Engineer: The target is a DUF3575 domain-containing protein from Bacteroidota: MKNFFLITLFSLLSFTVFAQSNVRLGYQGVFYPHIGETFFGPNASVEANMGNHFSLNLNIGYLKDHQVIAVNSDIITRSLKFEPEIRFFPRQGLKGFFVGARMSYSNFSSVLKQGNERVSFPTPGEDSVFGFGGVLGFQANFTEHLMLSTSVGLGVESENGEAMPSLTIGMGYRF

The starting nanobody, numbered sequentially, is: DVQLVESGGGLVQPGGSLRLSCAASESLFSYTPMAWYRQGPGEQRELVAVILSNGGASYADSVKGRFTISRDNAKNMVYLLMSNLRPEDTAVYYCNRGEDAPWGQGTQVTVSS

Predicted starting complex, target first:
């Protein structure tokens, strides 16, 4: 009885230790139809197998947009995004096609650039926006450790009811 | 689809004051910068004032100290308070997100002695 329980418990713990995980660096874009602008930037992600064909993916992105408002006057808007996402892979091993549910927390800031000078106003407070959406994607393993993840998404944000398409790509190391 | 509608223009004497309003048809993004422009008779459209998402504002030299831009995101409004108006301030005033965005009809401001 005791030996069987210990073997069973060790087997369950070993299964959780063997859960696949990966880290990625990449790029992403989000199109904001309401203002006609696309934010682009680098990202970093970690993903862990949650069992039963599910994973948890956590992404941090630093995106920006550049608007020309007049001759020699531009606005640069930056967005820091934190994006937790639950993914479902019909195949085992966190590979192939997946669907996901994504939440986002985005912090925006802007600066005015006139000529060669940046005009920045130090103000307290942040423009923070919450969002959620769906994701369709594909993951491929190139080697035992090298992998690629790509996805397209469609989401909404708390200040905006319009759907915002997104594209995410990353390459990384599979453990 | 967001439409921007300017209002509050009119005829005013030199030294007078006027408050322009810009109403959005839908929710303004708090992170979207907004600007006021003007176009005088026979002139090119020029930037008058800009307000950033964090509330920071910048003005053209010709209006510094006389004009104040502000925004109320809860009401989807951007304002331009014009004080100590001069005849050279006579123009059609426009509110917009940038030069590449669609323009509204504007609101006429006439300063006459």
């Amino acid at each position: 009885m005791k030996n069987f329980f210990l073997i069973t418990l060790f087997s369950l713990l070993s299964f959780t230790v063997f859960a696949q995980s990966n880290v990625r660096l990449g790029y992403q874009g989000v199109f904001y139809p309401h203002i006609g602008e696309t934010f682009f930037g680098p990202n970093a992600s970690v993903e862990a197998n949650m069992g039963n064909h599910f994973s948890l993916n956590l992404n941090i992105g630093y995106l920006k947009d550049h608007q020309v408002i007049a001759v020699n006057s531009d606005i640069i808007t930056r967005s820091l995004k934190f994006e937790p996402e639950i993914r479902f892979f019909p195949r085992q091993g966190l590979k192939g096609f997946f669907v996901g549910a994504r939440m986002s927390y985005s912090n925006f800031s802007s600066v005015l650039k006139q000529g060669n000078e940046r005009v920045s106003f130090p103000t307290p407070g942040e423009d923070s926006v919450f969002g959620f959406g769906g994701v369709l994607g594909f993951q491929a393993n190139f080697t035992e450790h090298l992998m690629l993840s790509t996805s397209v998404g469609l989401g909404v944000e708390s200040e905006n009811g319009e759907a915002m398409p997104s594209l995410t790509i990353g390459m990384g190391y599979r453990f | 689809d967001v439409q921007l509608v300017e209002s509050g223009g009119g005829l005013v004497q030199p030294g007078g004051s006027l408050r322009l309003s810009c109403a959005a048809s839908e929710s303004l993004f708090s992170y979207t910068p907004m600007a006021w422009y003007r176009q005088g008779p026979g002139e090119q459209r020029e930037l008058v004032a800009v307000i950033l998402s964090n509330g920071g504002a910048s003005y053209a030299d010709s209006v510094k100290g006389r004009f104040t831009i502000s925004r109320d995101n809860a009401k989807n409004m951007v304002y331009l308070l014009m004080s100590n108006l001069r005849p050279e301030d006579t123009a059609v005033y426009y509110c917009n997100r940038g030069e590449d965005a669609p323009w509204g009809q504007g609101t006429q401001v006439t300063v006459s002695s």

Analyst: All structures and binding outcomes here are predictions, with no measurements behind them.

Engineer: What do S27G and Y31F do in CDR1? The binder's S27 grazes target E159, while Y31 rests against target Y32, F108 and V129 and hydrogen-bonds to E157.

Analyst: The pair is predicted to be neutral, so the starting design remains the current lead. G27 makes no lasting contact. F31 gives up E157 and V129 but adds target I35 and F39, so new hydrophobic packing may offset the lost hydrogen bond.

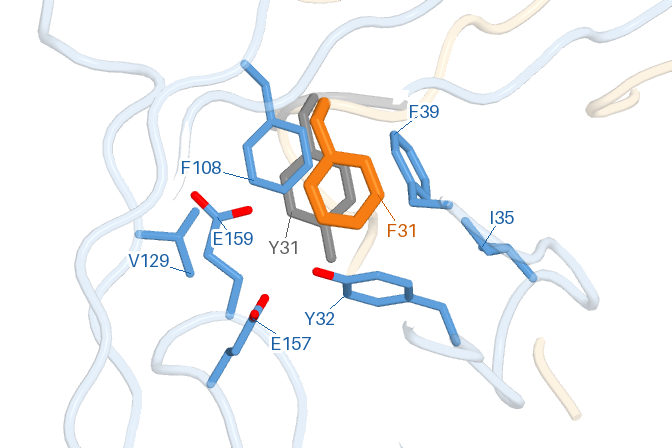
Y31F near target Y32, F39, F108 and E157, with the old side chain gray, the new one orange and target residues blue. In every panel, a dashed line is a polar contact in that particular model; only those that persist from model to model count as bonds in the text.

Engineer: How about G98S in CDR3, where the glycine just brushes target V68 and I69?

Analyst: Predicted affinity is essentially unchanged, and the change is dropped. Serine only skims those residues and Q67. The binder's R97 gains a hydrogen bond to the target's I35 backbone, while L52 loses target I75. There seems to be room for serine, but little benefit.

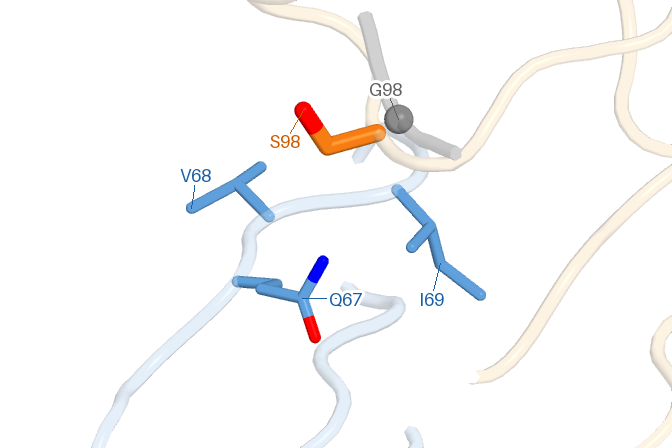
G98S beside target Q67, V68 and I69.

Engineer: What about T32H with S58V? The binder's T32 lightly touches target I35, and S58 in CDR2 grazes target L112, Q114 and F121.

Analyst: This mutant is predicted to weaken binding and is set aside. It has no reliable modelled position on the target, and the faint original contacts don't explain the loss.

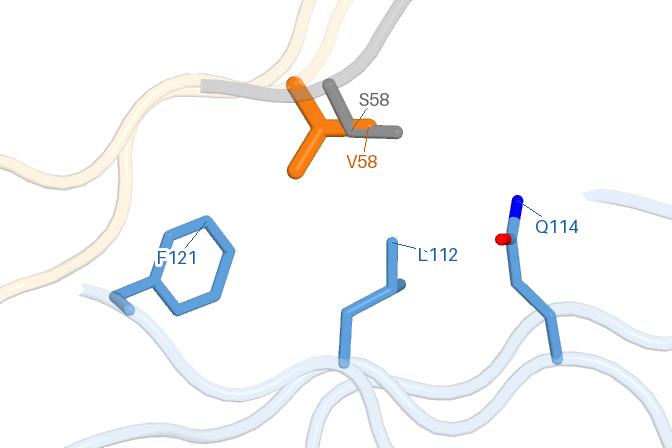
S58V near target L112, Q114 and F121.

Engineer: And L52F with A57F in CDR2? L52 sits against target I75, S110, V111 and F121, and A57 just reaches F121.

Analyst: Predicted affinity is lower, so neither is kept. The binding geometry becomes uncertain. Two added rings near target F121 may crowd a patch that leucine already fits.

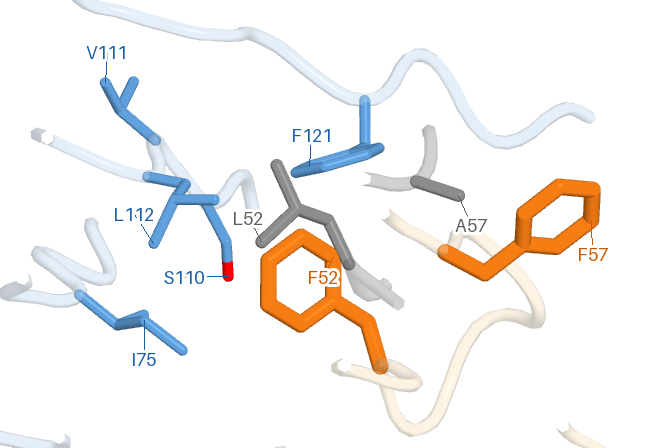
L52F and A57F with target I75, S110, V111 and F121.

Engineer: Suppose S58N accompanies R97E. S58 has its light contacts around target Q114, and R97 in CDR3 leans on target I35.

Analyst: That is inferior by the score, leaving the current lead in place. No dependable complex emerges. Reversing the charge at 97 could be costly near a target surface with several acidic residues, but the pair doesn't isolate it.

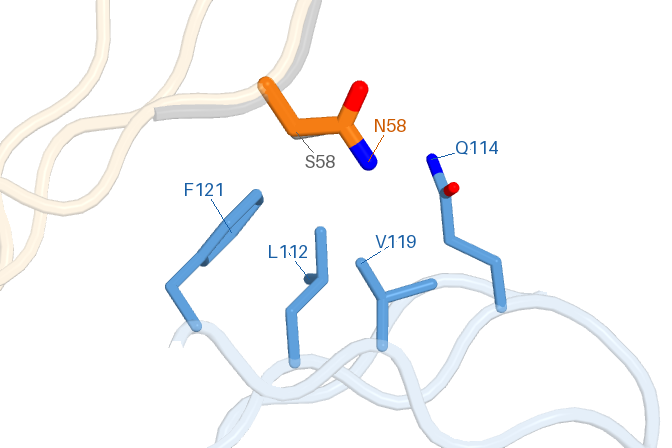
S58N, overlaid on the current lead's pose, near target L112, Q114 and F121.

Engineer: What happens with S27V and G98L? The old residues graze target E159 and target V68 and I69, respectively.

Analyst: Together they are predicted to diminish binding and are discarded. With the placement unresolved, I can only suggest that leucine's hydrophobic bulk suits position 98 less well than glycine or serine. Valine could also be responsible.

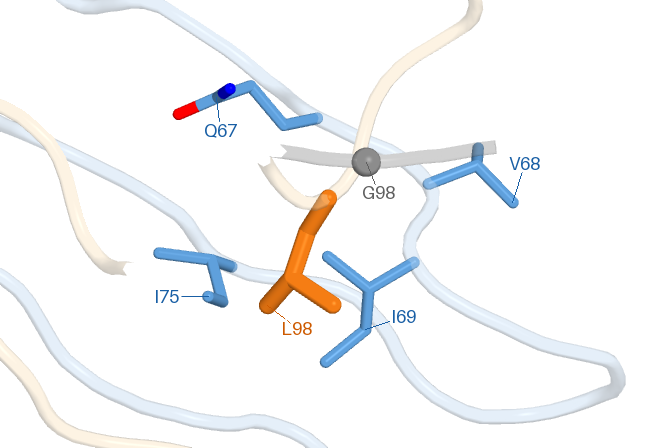
G98L, overlaid on the current lead's pose, beside target Q67, V68 and I69.

Engineer: How does P33A with S58R fare? P33 in CDR1 lies against target I75, and S58 skims L112, Q114 and F121.

Analyst: The combination is predicted to be deleterious and is not retained. Its docking is unclear. Alanine may loosen a loop that proline braces, or arginine may fit poorly among mostly hydrophobic neighbours.

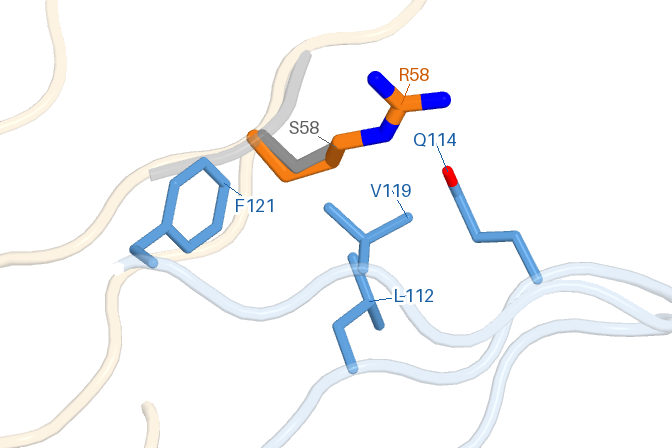
S58R, overlaid on the current lead's pose, near target L112, Q114 and F121.

Engineer: What about F29P alone? This CDR1 phenylalanine contacts target H34, I35, E159 and N160.

Analyst: It is predicted to strengthen binding and becomes the current lead. Proline keeps only H34 and N160, while the binder's R97 gains a hydrogen bond to the target's I35 backbone. G98S produces that bond without benefit, so the contacts alone don't explain the gain. Proline restricts the backbone and may hold CDR1 in a favourable shape.

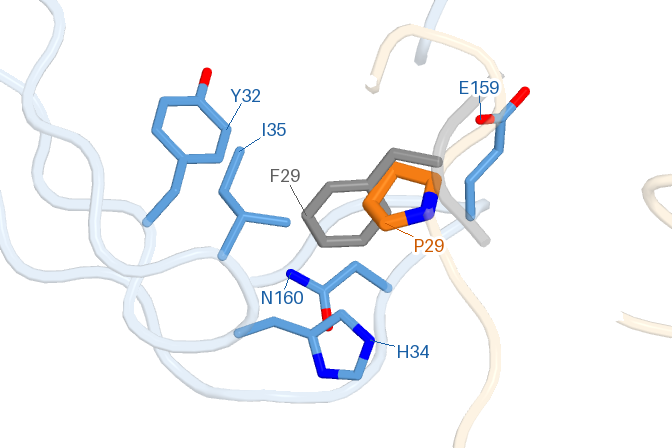
F29P among target H34, I35, E159 and N160.

Engineer: On that background, what do L52M and S53R do? L52 now contacts target I75, S110 and F121, while S53 brushes S110 and D127.

Analyst: Predicted binding stays about level, so the current lead stands. R53 forms a salt bridge with target E159, but the binder's S30 loses a hydrogen bond to that same residue. M52 loses target I75, and CDR1 contacts rearrange. The salt bridge may merely replace interactions already present.

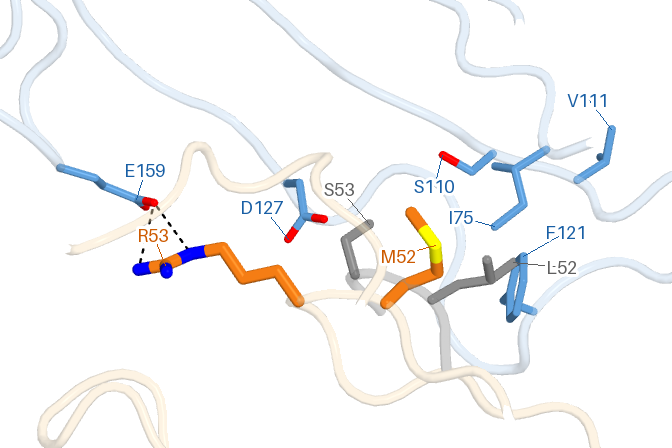
L52M and S53R with target I75, S110, F121, D127 and E159.

Engineer: And Y31W with G98N? Y31 has its packing on target Y32, F108 and V129 and its bond to E157, and G98 hardly reaches V68 and I69.

Analyst: This mutant is superior by the score and becomes the current lead. W31 nestles against target Y32, I35, F39 and F108, and N98 hydrogen-bonds to target E37 and Q67. The binder's E26 loses target H34, and R97 loses a backbone bond to Q67. A broad ring plausibly suits the aromatic cluster, and an amide the polar pair, though neither earns separate credit.

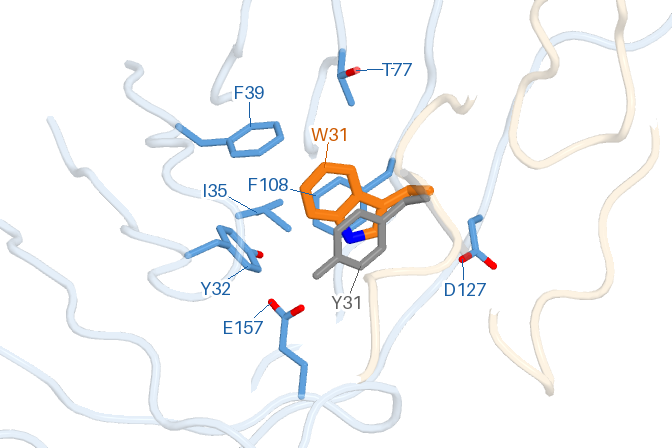
Y31W with target Y32, I35, F39 and F108.

Engineer: What about V50L with G56D in CDR2? V50 rests on target I69, and G56 grazes F121.

Analyst: Predicted affinity is much lower, and both are dropped. The complex can't be placed with confidence. Leucine may overfill the space at I69, or aspartate may strain a glycine turn while putting charge beside a hydrophobic ring.

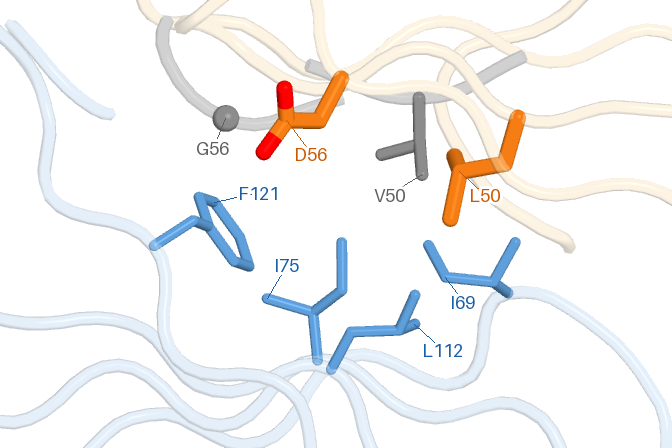
V50L and G56D near target I69, L112 and F121.

Engineer: How do S30D and E99R fare? S30 hydrogen-bonds to target E159 through both side chain and backbone. E99 in CDR3 pairs backbone to backbone with target V68 and touches I69.

Analyst: They are predicted to weaken binding sharply, so the current lead stays. No trustworthy arrangement is found. Aspartate would face a like charge at E159, and arginine might disturb the backbone pairing.

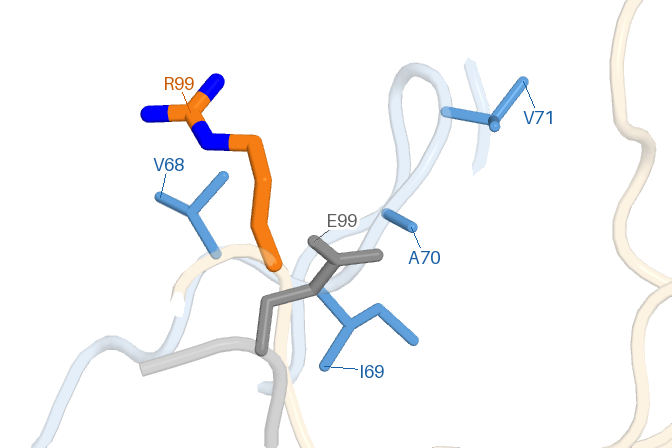
E99R alongside target V68, I69, A70 and V71.

Engineer: What does S53L do with S58N? S53 now only brushes target D127, and S58 skims L112 and Q114.

Analyst: The pair is predicted to boost binding and becomes the current lead. L53 covers target F108, S109, G125, E126 and D127. N58 meets L112 and hydrogen-bonds to Q114. The binder's W31 also gains target T77, and L52 gains V111. Both new side chains apparently bridge gaps that serine leaves open. S58N's presence here also points toward R97E as the trouble in their earlier pairing, although the background differs.

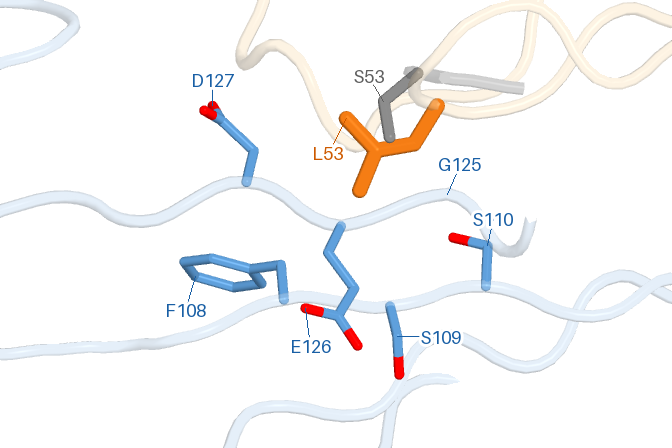
S53L with target F108, S109, G125, E126 and D127.

Engineer: What about P29D with P33K? P29 now lies against target I35, and P33 against Q67 and I75.

Analyst: The mutant is far inferior by the score and is set aside. Its binding mode is unresolved. Removing both prolines probably frees CDR1, while introducing charges next to target isoleucines.

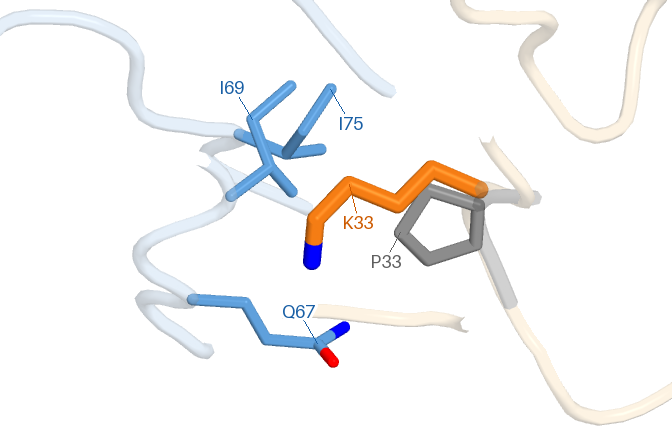
P33K, overlaid on the current lead's pose, near target Q67, I69 and I75.

Engineer: And R97W alone? The arginine still leans on target I35.

Analyst: It is predicted to be strongly deleterious, so arginine stays. No credible docking remains. A rigid ring may not fit where a flexible chain does, and both tryptophan and the earlier glutamate remove a positive charge that may matter.

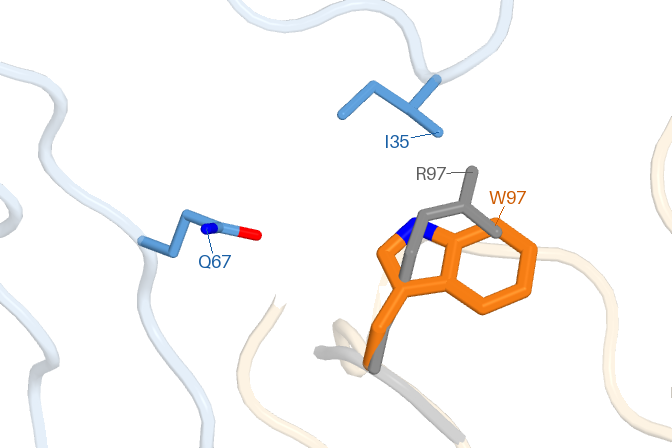
R97W, overlaid on the current lead's pose, near target I35 and Q67.

Engineer: What does S30D do by itself? S30 now hydrogen-bonds to target D127 as well as E159.

Analyst: It is predicted to diminish binding greatly and is not kept. The geometry is uncertain, but replacing a hydroxyl donor with a carboxylate between two target acids probably causes repulsion. This could account for the earlier S30D and E99R result, leaving E99R's own effect unknown.

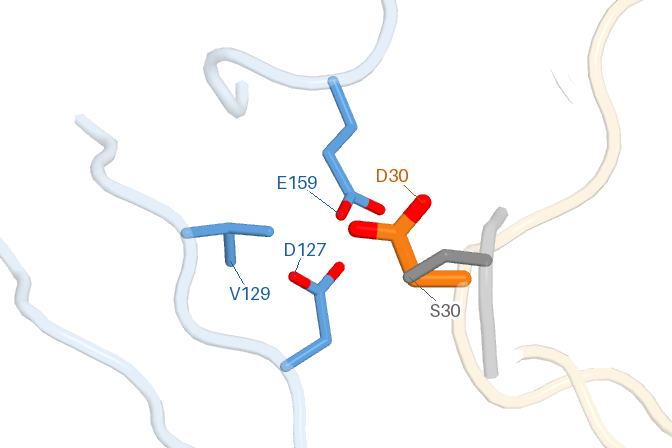
S30D, overlaid on the current lead's pose, near target D127, V129 and E159.

Engineer: Which design comes out best overall?

Analyst: The one carrying F29P, Y31W, S53L, S58N and G98N. Its predicted binding is far stronger than the start's, with moderate confidence in the interface. Its sequence is: DVQLVESGGGLVQPGGSLRLSCAASESLPSWTPMAWYRQGPGEQRELVAVILLNGGANYADSVKGRFTISRDNAKNMVYLLMSNLRPEDTAVYYCNRNEDAPWGQGTQVTVSS

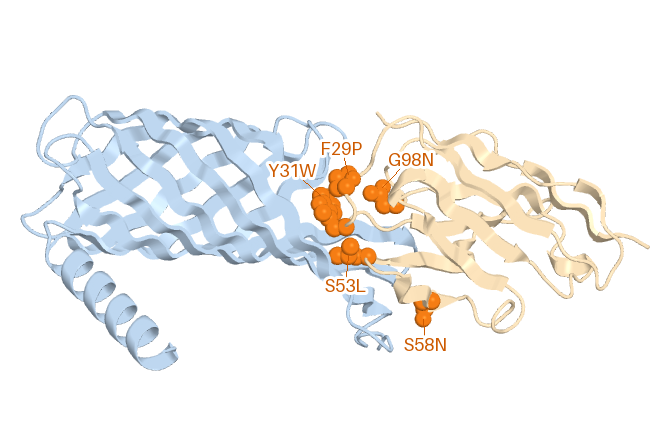
The whole final complex, with the target pale blue, the binder pale orange and side chains that differ from the start as orange spheres.

Engineer: So what does this target want from a binder?

Analyst: In CDR1, the predictions favor prolines at 29 and 33, a small hydrogen-bond donor at 30 facing target D127 and E159, and a large aromatic at 31 against target Y32, F39 and F108. In CDR2, they favor valine at 50, leucines at 52 and 53, and asparagine at 58 reaching target Q114. In CDR3, they favor arginine at 97 and asparagine at 98 bonding to target E37 and Q67. The binder's E99 and framework Y37 and L47 hold the target strand around I69, though their individual importance is untested.

The clearest things to avoid are aspartate at 30 and tryptophan at 97. Extra bulk at 50, 52 and 57, charge at 56 and loss of the CDR1 prolines also look unfavorable, but that evidence comes only from paired changes.